The starting design is a 69-residue minibinder of three helices, modelled with its second helix and the preceding loop lying against tRNA-specific adenosine deaminase.

Target sequence: MENLFTDEYFMRIAFNEAVTAFERDEIPVGAVIVCNNKIIAKAHNLTETLTDVTAHAEMQAITSAANYLGGKYLQDCTLYVTLEPCVMCGGALYWSQISKVVYGASDEKRGFKAKIGELHPKTEIVSGIMEEKCGQLMKEFFQRKR

Starting design: DRRFEMSEEDREWARRQFRAMKNGEKPESFAALGRKKFLIMAFVGYAVLANLSDEEFDKALDEAEEALQ

The two are predicted to dock like this:
């Protein structure tokens, strides 16, 4: 029996959140947080809907996961996000002590790698999962906006 | 209008978290925090990752508050 709980499996669910954001005229970034192979948070970008420049998919997912766990840290959790996190979200991920971050498309301008290089030393980082689909959705969104 | 404004109490709390993390201590958990403290925690995490000095941290707090107006 093959393992159903792959990085691509969870990234597809994050991608579905990004599509929901796209349909709402939000920047199409989706995120899920997984703990012990269970999705405990799903979110997408809501910066326009909430009139809040900090309402990134990651920030909302982290808040939701922390509330779900009732605990202090996300040590046994993985974030799946369709776009490379920015430095603000990188700081939140550092604080949360999350064990693993998986992202789809790179963000050379606003991503954490260009600004700070790494996250917490103990946080595993995996990039490129569903990279082409995640990147294409971003391109389509901004092309539609002019 | 959802302005992001830090009281002096907020700034002292932020400094405590920054110093704790720099010294290898476990910071206060952010579970069940309101939006303001959650954003401050994200900023503190960034400041540690960027290896800011104490002076740079205070200046960066002022800049962050201004940017989020």
């Amino acid at each position: 029996m093959e393992n159903l709980f792959t990085d691509e499996y969870f990234m597809r669910i994050a991608f579905n959140e990004a599509v929901t954001a796209f349909e709402r005229d939000e920047i199409p970034v989706g995120a899920v947080i997984v703990c012990n192979n269970k999705i405990i948070a799903k979110a997408h970008n809501l910066t326009e809907t909430l009139t809040d420049v900090t309402a990134h998919a990651e920030m909302q997912a982290i808040t939701s996961a922390a509330n779900y766990l009732g605990g202090k840290y996300l040590q046994d959790c993985t974030l799946y996000v369709t776009l490379e996190p920015c430095v603000m979200c990188g700081g939140a991920l550092y604080w949360s002590q999350i064990s693993k971050v998986v992202y789809g498309a790179s963000d050379e301008k606003r991503g954490f790698k260009a600004k700070i290089g790494e996250l917490h030393p103990k946080t595993e980082i995996v990039s490129g999962i569903m990279e082409e689909k995640c990147g294409q959705l971003m391109k389509e969104f901004f092309q539609r906006k002019r | 209008d959802r302005r992001f404004e830090m009281s002096e109490e907020d700034r002292e709390w932020a400094r405590r978290q920054f110093r704790a993390m720099k010294n290898g201590e476990k910071p206060e958990s952010f579970a069940a925090l309101g939006r303001k403290k959650f954003l401050i925690m994200a900023f503190v995490g960034y400041a540690v990752l960027a290896n800011l000095s104490d002076e740079e941290f205070d200046k960066a707090l002022d800049e962050a508050e201004e940017a989020l107006q």

All structures here are computed rather than measured, as is every verdict on whether a change strengthens, weakens or maintains binding.

In the binder's loop, Phe30 sits among target Ile62, Ala66, Trp95 and Ser96, while Lys26 and Pro27 meet target Tyr73. Along the second helix, Arg35 forms a salt bridge with target Asp52, and Phe38, Leu39, Met41, Ala42, Tyr46, Val48 and Leu49 cover a mostly nonpolar surface. From the first helix, Met21 reaches target Tyr94 and Trp95. Each trial modifies the best design so far and is compared with it.

Trial 1, K26L+P27R, is predicted to improve binding greatly. Binder Leu26 keeps the lysine's contact with target Tyr73 and adds Gln97. Arg27 retains the backbone hydrogen bond to target Tyr73 but gives up the proline's contact with Trp95, and binder Phe30 gains a backbone-to-backbone hydrogen bond with target Gly71. Leucine may suit the aromatic surface better, and removing proline may let the loop settle. Both changes are carried forward.

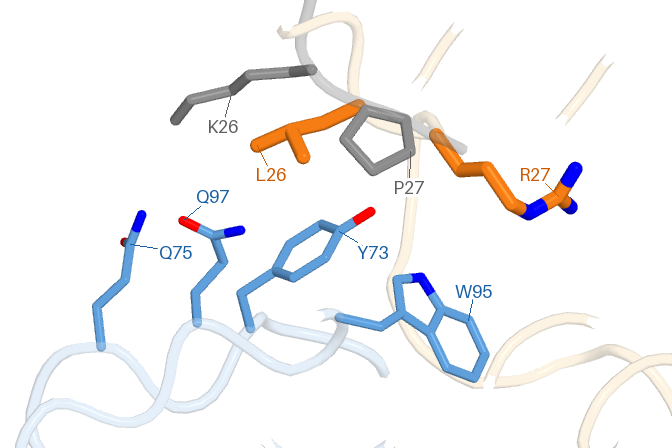
K26L+P27R near target Tyr73, Trp95 and Gln97, with old side chains gray, new ones orange and target residues blue. Each close-up shows one of several predicted models, with close polar atoms joined by dashes; the description keeps to bonds found in a majority of the models.

In trial 2, L26P+Y46L is predicted to impair binding severely. Binder Leu26 had rested against target Tyr73 and Gln97, and binder Tyr46 against Val87 and Ile116. The variant cannot be placed reliably, so its contacts are unknown. Proline may distort the loop, or leucine may fail to cover the patch under the tyrosine ring.

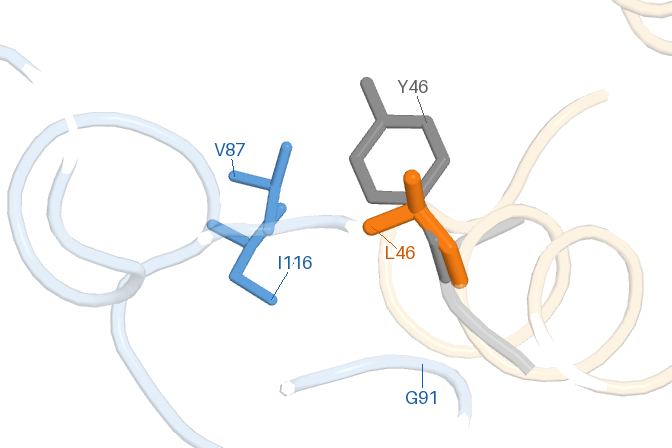
Y46L beside target Val87, Gly91 and Ile116.

Trial 3 introduces L39I+M41A+A50G, which is predicted to destabilize the complex. The three positions keep their respective target partners, Thr54, Trp95 and, marginally, Ile116. Elsewhere, binder Gln17 gains contact with target Trp95, and binder Ser29 and Arg35 form hydrogen bonds to Gly71 and Thr54. However, binder Phe30 loses its hydrogen bond to target Gly71, and binder Phe38 leaves Trp95. A smaller side chain at 41 may loosen the packing around that tryptophan, and glycine may weaken the helix.

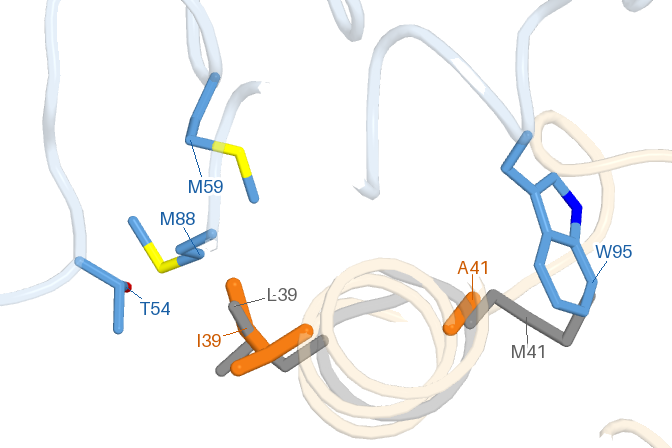
L39I+M41A with target Thr54, Met59, Met88 and Trp95.

W13F+A31G, in trial 4, is predicted to stabilize the complex. Binder position 13 has no persistent target contact with either residue. Position 31 trades a glancing contact with target Gly71 for equally light ones with Ala66 and Trp95. These contacts do not explain the gain, although glycine might ease a turn in the loop. Both changes are kept.

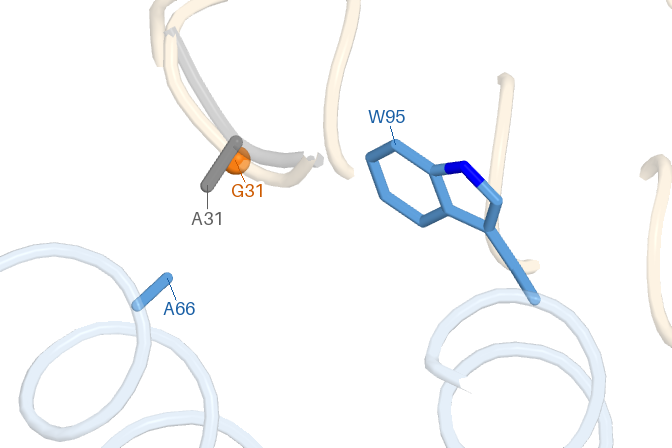
A31G near target Ala66 and Trp95.

Trial 5, L26K+L33V, is predicted to impair binding. Restoring lysine at binder position 26 loses the contacts with target Tyr73 and Gln97, and the shorter Val33 only grazes target Trp95, which Leu33 had lain against. Both losses suggest that the loop benefits from nonpolar side chains that reach these aromatic residues.

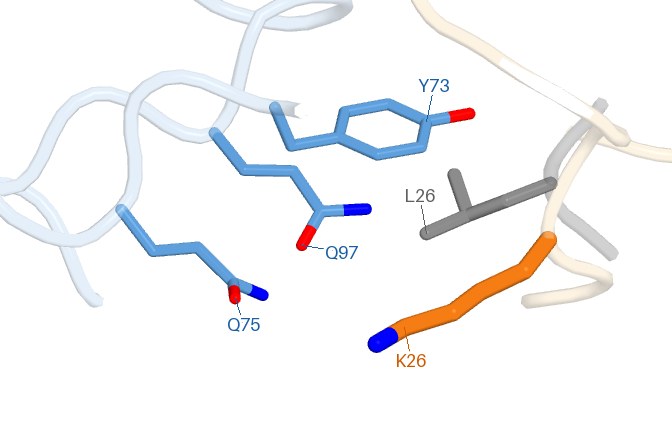
L26K beside target Tyr73, Gln75 and Gln97.

With F38W+M41R, trial 6 is predicted to destabilize the complex strongly. Binder Phe38 had contacted target Met59, Ile62 and Trp95, and binder Met41 also lay on Trp95. No dependable binding mode emerges for the variant. Tryptophan may be too large for the space at 38, or arginine may bring a charge into nonpolar surroundings.

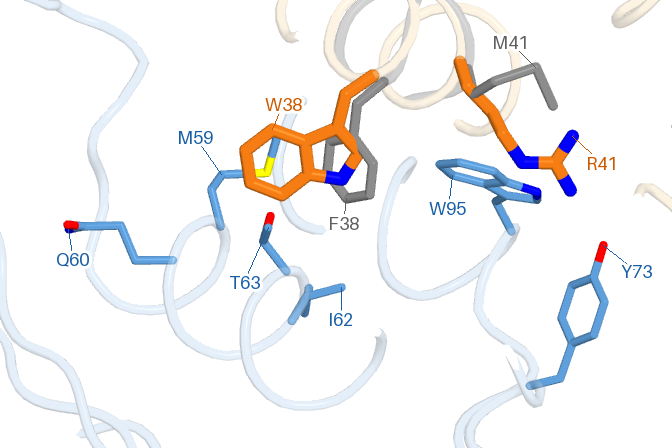
F38W+M41R laid onto the earlier design's pose, with target Met59, Ile62 and Trp95.

Trial 7 makes D1P+F30G and is predicted to impair binding greatly. Binder Asp1 had no lasting target contact, whereas Phe30 had nestled among target Ile62, Ala66, Tyr73, Leu74, Trp95 and Ser96. The variant's position on the target is uncertain. Glycine would leave this pocket empty and make the loop more flexible, so F30G is the likelier cause.

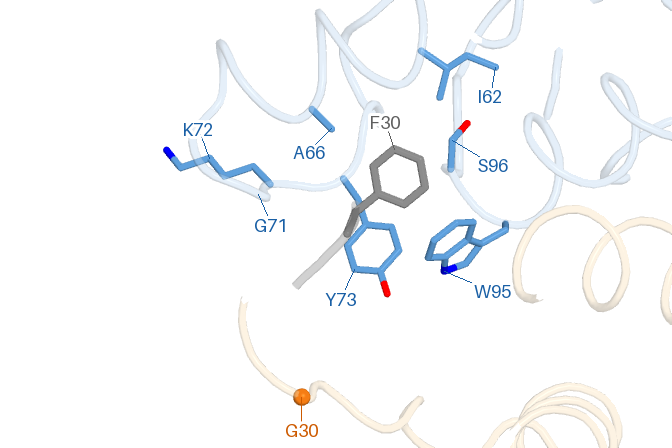
F30G superimposed on the earlier pose, among target Ile62, Ala66, Tyr73, Trp95 and Ser96.

For Y46V+L49F in trial 8, the prediction is a sharply destabilized complex. Binder Tyr46 had covered target Val87 and Ile116, and binder Leu49 had fitted against Tyr94, Ile116 and Leu119. New contacts cannot be assigned. Valine is shorter and less suited to a helix, while a rigid phenylalanine may crowd the site that leucine fills.

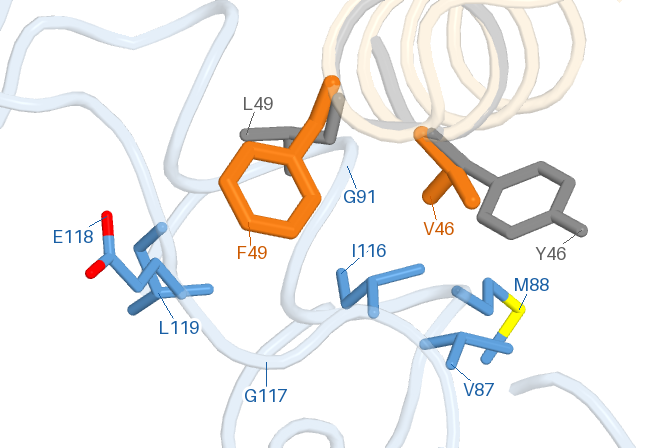
Y46V+L49F laid onto the earlier pose, near target Val87, Ile116 and Leu119.

Trial 9, L26Q+G31Q+R35S, is predicted to impair binding severely. The model finds no trustworthy placement. Serine cannot reproduce the salt bridge from binder Arg35 to target Asp52 and is probably too short for its hydrogen bond to Thr54. Glutamine also makes position 26 more polar beside target Tyr73 and adds bulk at 31 near target Ala66. Any of the three could contribute.

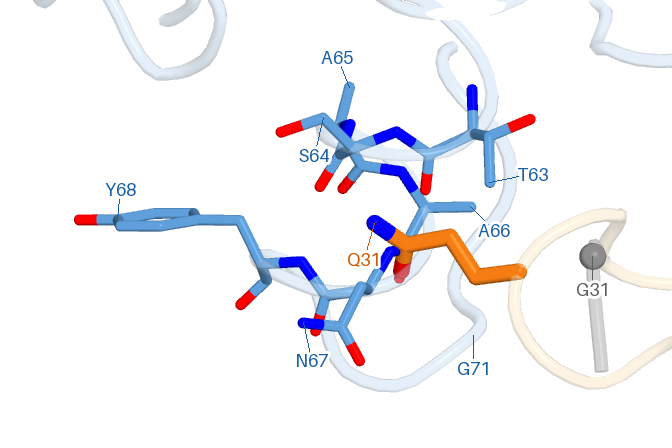
G31Q overlaid on the earlier pose, with target Thr63, Ala66, Asn67 and Gly71.

In trial 10, L33V+L39Y+M41R is predicted to destabilize the complex greatly. Binder Leu33 and Met41 had both touched target Trp95, and binder Leu39 had met Thr54. The new arrangement is unresolved, but shortening one partner of the tryptophan and charging another plausibly disrupts that cluster. The larger tyrosine at 39 may add strain.

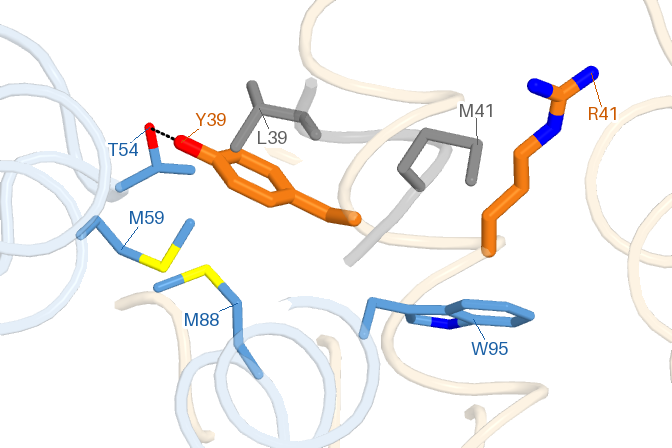
L39Y+M41R with target Thr54, Met59, Met88 and Trp95.

S29V+F30R, in trial 11, is predicted to impair binding strongly. Binder Ser29 had contacted target Gly71, and binder Phe30 had filled its pocket while hydrogen bonding to the same glycine. Neither replacement holds a consistent contact with the target. The charge of arginine is probably a poor match for this largely nonpolar pocket, although the valine may contribute.

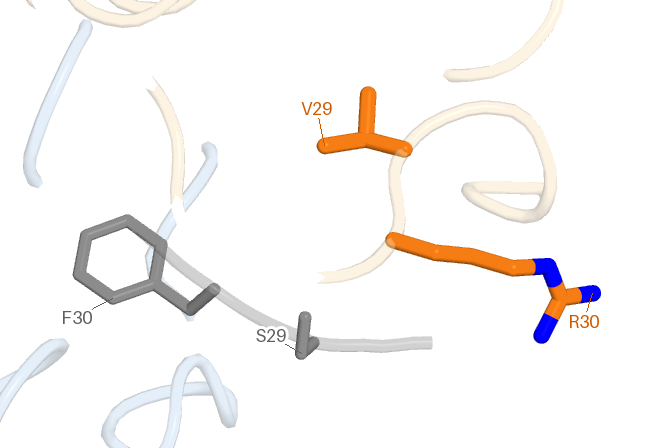
S29V+F30R with the old binder laid onto the new pose and no target residue near enough to draw.

Trial 12 combines R35F+G45L+A50F, and the complex is predicted to be much less stable. Phenylalanine cannot make the polar bonds of binder Arg35 to target Asp52 and Thr54. Binder Gly45 had lightly brushed target Gly91 and Tyr94, as binder Ala50 had Ile116. With no reliable structure for the variant, one possibility is that these small residues leave the helix room to lie close.

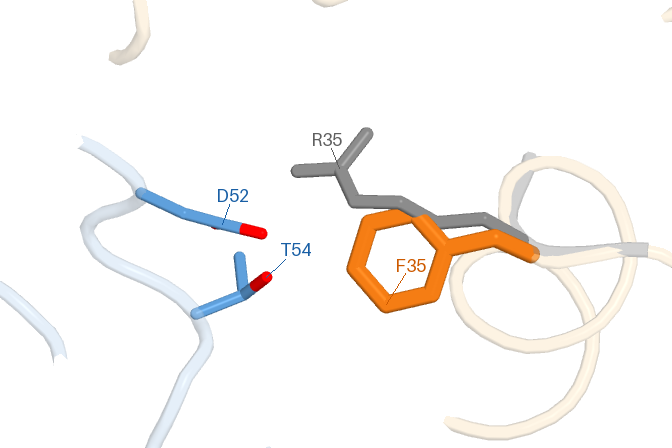
R35F superimposed on the earlier pose, beside target Asp52 and Thr54.

Trial 13, A42D+L68H, is predicted to impair binding greatly. Binder Ala42 had sat against target Ala92, and Leu68, in the binder's third helix, against Thr54. The variant does not dock convincingly. Aspartate at 42 would probably bury a charge against a nonpolar stretch of target helix, though its effect cannot be separated from that of the histidine.

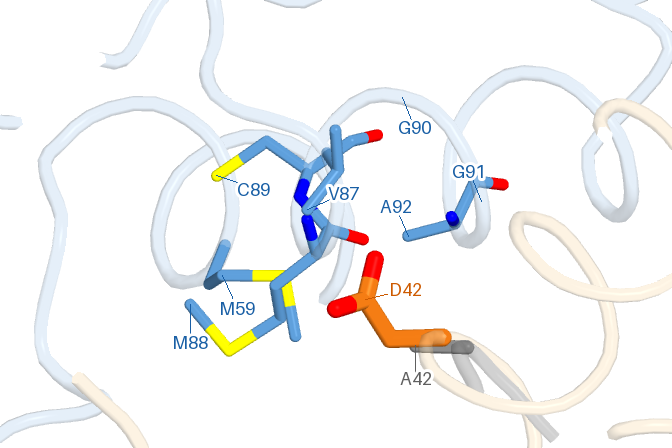
A42D laid onto the earlier pose, with target Met59, Met88, Gly91 and Ala92.

In trial 14, L33V+L49F is predicted to destabilize the complex severely. The changes affect the binder's contact with target Trp95 and its fit against Tyr94, Ile116 and Leu119, and no clear pose results. Both variants containing Phe49 fare very poorly, which suggests that this site prefers the shape of leucine, but neither tests the change alone.

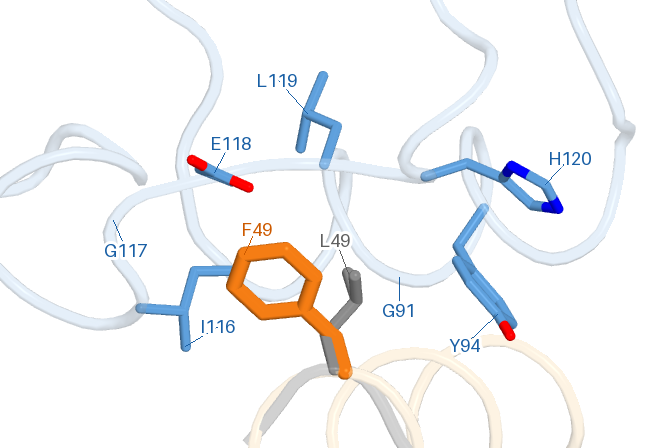
L49F overlaid on the earlier pose, among target Tyr94, Ile116 and Leu119.

Trial 15 makes F30M+A60F+A64V and is predicted to improve binding. Binder Met30 keeps the contacts with target Ala66, Tyr73, Trp95 and Ser96 and the backbone hydrogen bond with Gly71, while losing Ile62 and Leu74. The pocket thus appears to accept a flexible nonpolar chain in place of a ring. Binder positions 60 and 64 have no regular target contact before or after, yet binder Phe38 now reaches target Thr63 and binder Phe43 reaches Met88. The larger third-helix residues may adjust how the second helix is presented, but no single change can be credited. All three are carried forward.

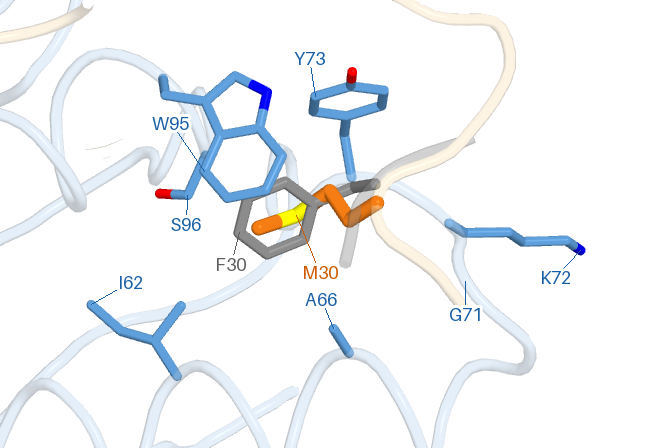
F30M among target Ile62, Ala66, Gly71, Tyr73, Trp95 and Ser96.

S29Y+Y46L, in trial 16, is predicted to destabilize the complex strongly. Binder Ser29 had only skimmed target Gly71 and Tyr73, while binder Tyr46 lay on Val87 and Ile116. The variant's contacts cannot be established. Leucine at 46 again accompanies a large loss, consistent with a need for the ring, although a bulky Tyr29 could also disturb the loop.

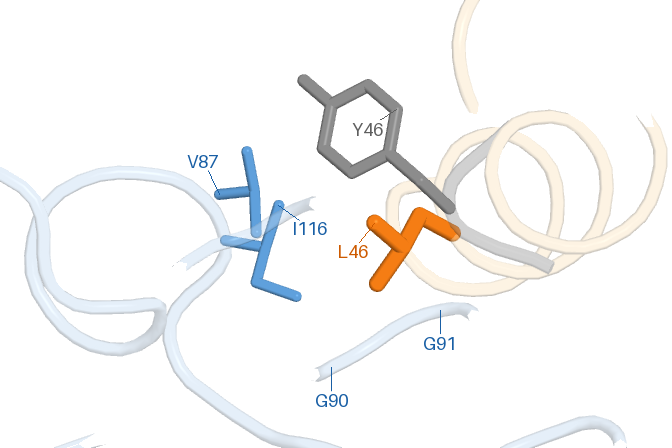
Y46L with target Val87, Gly90, Gly91 and Ile116.

Trial 17, R35S+Y46M, is predicted to impair binding severely. It removes the binder's charged partner for target Asp52 and the ring over target Val87 and Ile116, and yields no credible placement. Methionine may be a poor substitute for the flat tyrosine, but the lost salt bridge could equally account for the result.

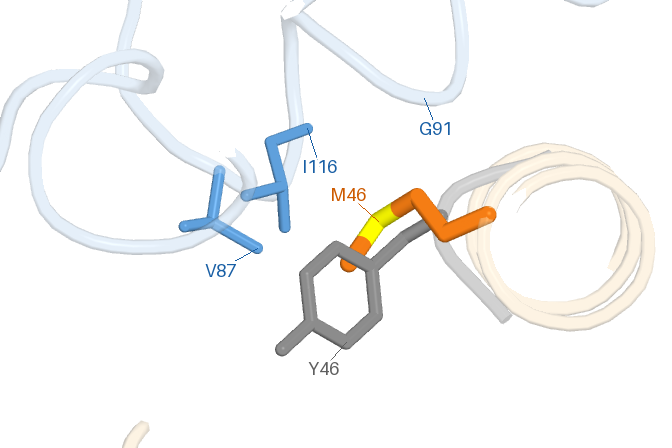
Y46M beside target Val87, Gly91 and Ile116.

The best design overall comes from trial 15. It carries W13F+K26L+P27R+F30M+A31G+A60F+A64V and is predicted, with a confidently modelled interface, to bind far better than the start.

Final design: DRRFEMSEEDREFARRQFRAMKNGELRESMGALGRKKFLIMAFVGYAVLANLSDEEFDKFLDEVEEALQ

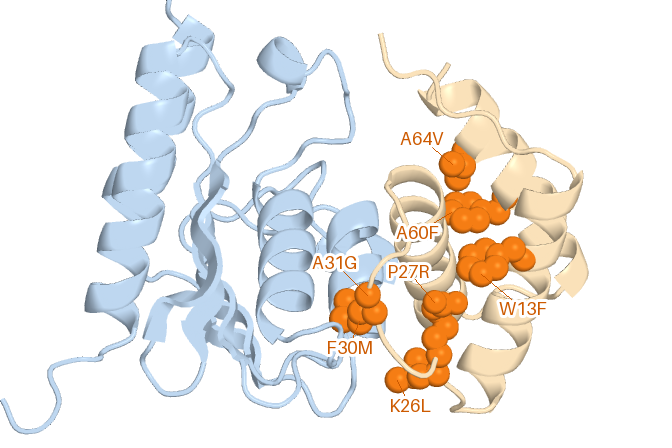
The whole final complex, with the target pale blue, the binder pale orange and side chains that differ from the start as orange spheres.

The predictions favor a binder that covers the target's Tyr73 and Trp95 region with nonpolar side chains. In the binder's loop, this means leucine at 26 and 33 and methionine or phenylalanine at 30, with backbone hydrogen bonds from positions 27 and 30 to target Tyr73 and Gly71. Binder Met21, Phe38 and Met41 complete the cluster around the tryptophan. Along the second helix, the favored designs keep Arg35 opposite target Asp52, small residues at 42 and 45, and Tyr46 and Leu49 on the patch around target Ile116. Larger nonpolar residues at binder positions 60 and 64 may help indirectly.

The predictions disfavor variants with charges at binder positions 30, 41 or 42, shortened side chains around target Trp95, extra bulk at binder positions 38, 45 or 49, or replacements for Arg35 or Tyr46. Because every trial combines changes, these preferences for individual positions remain inferences.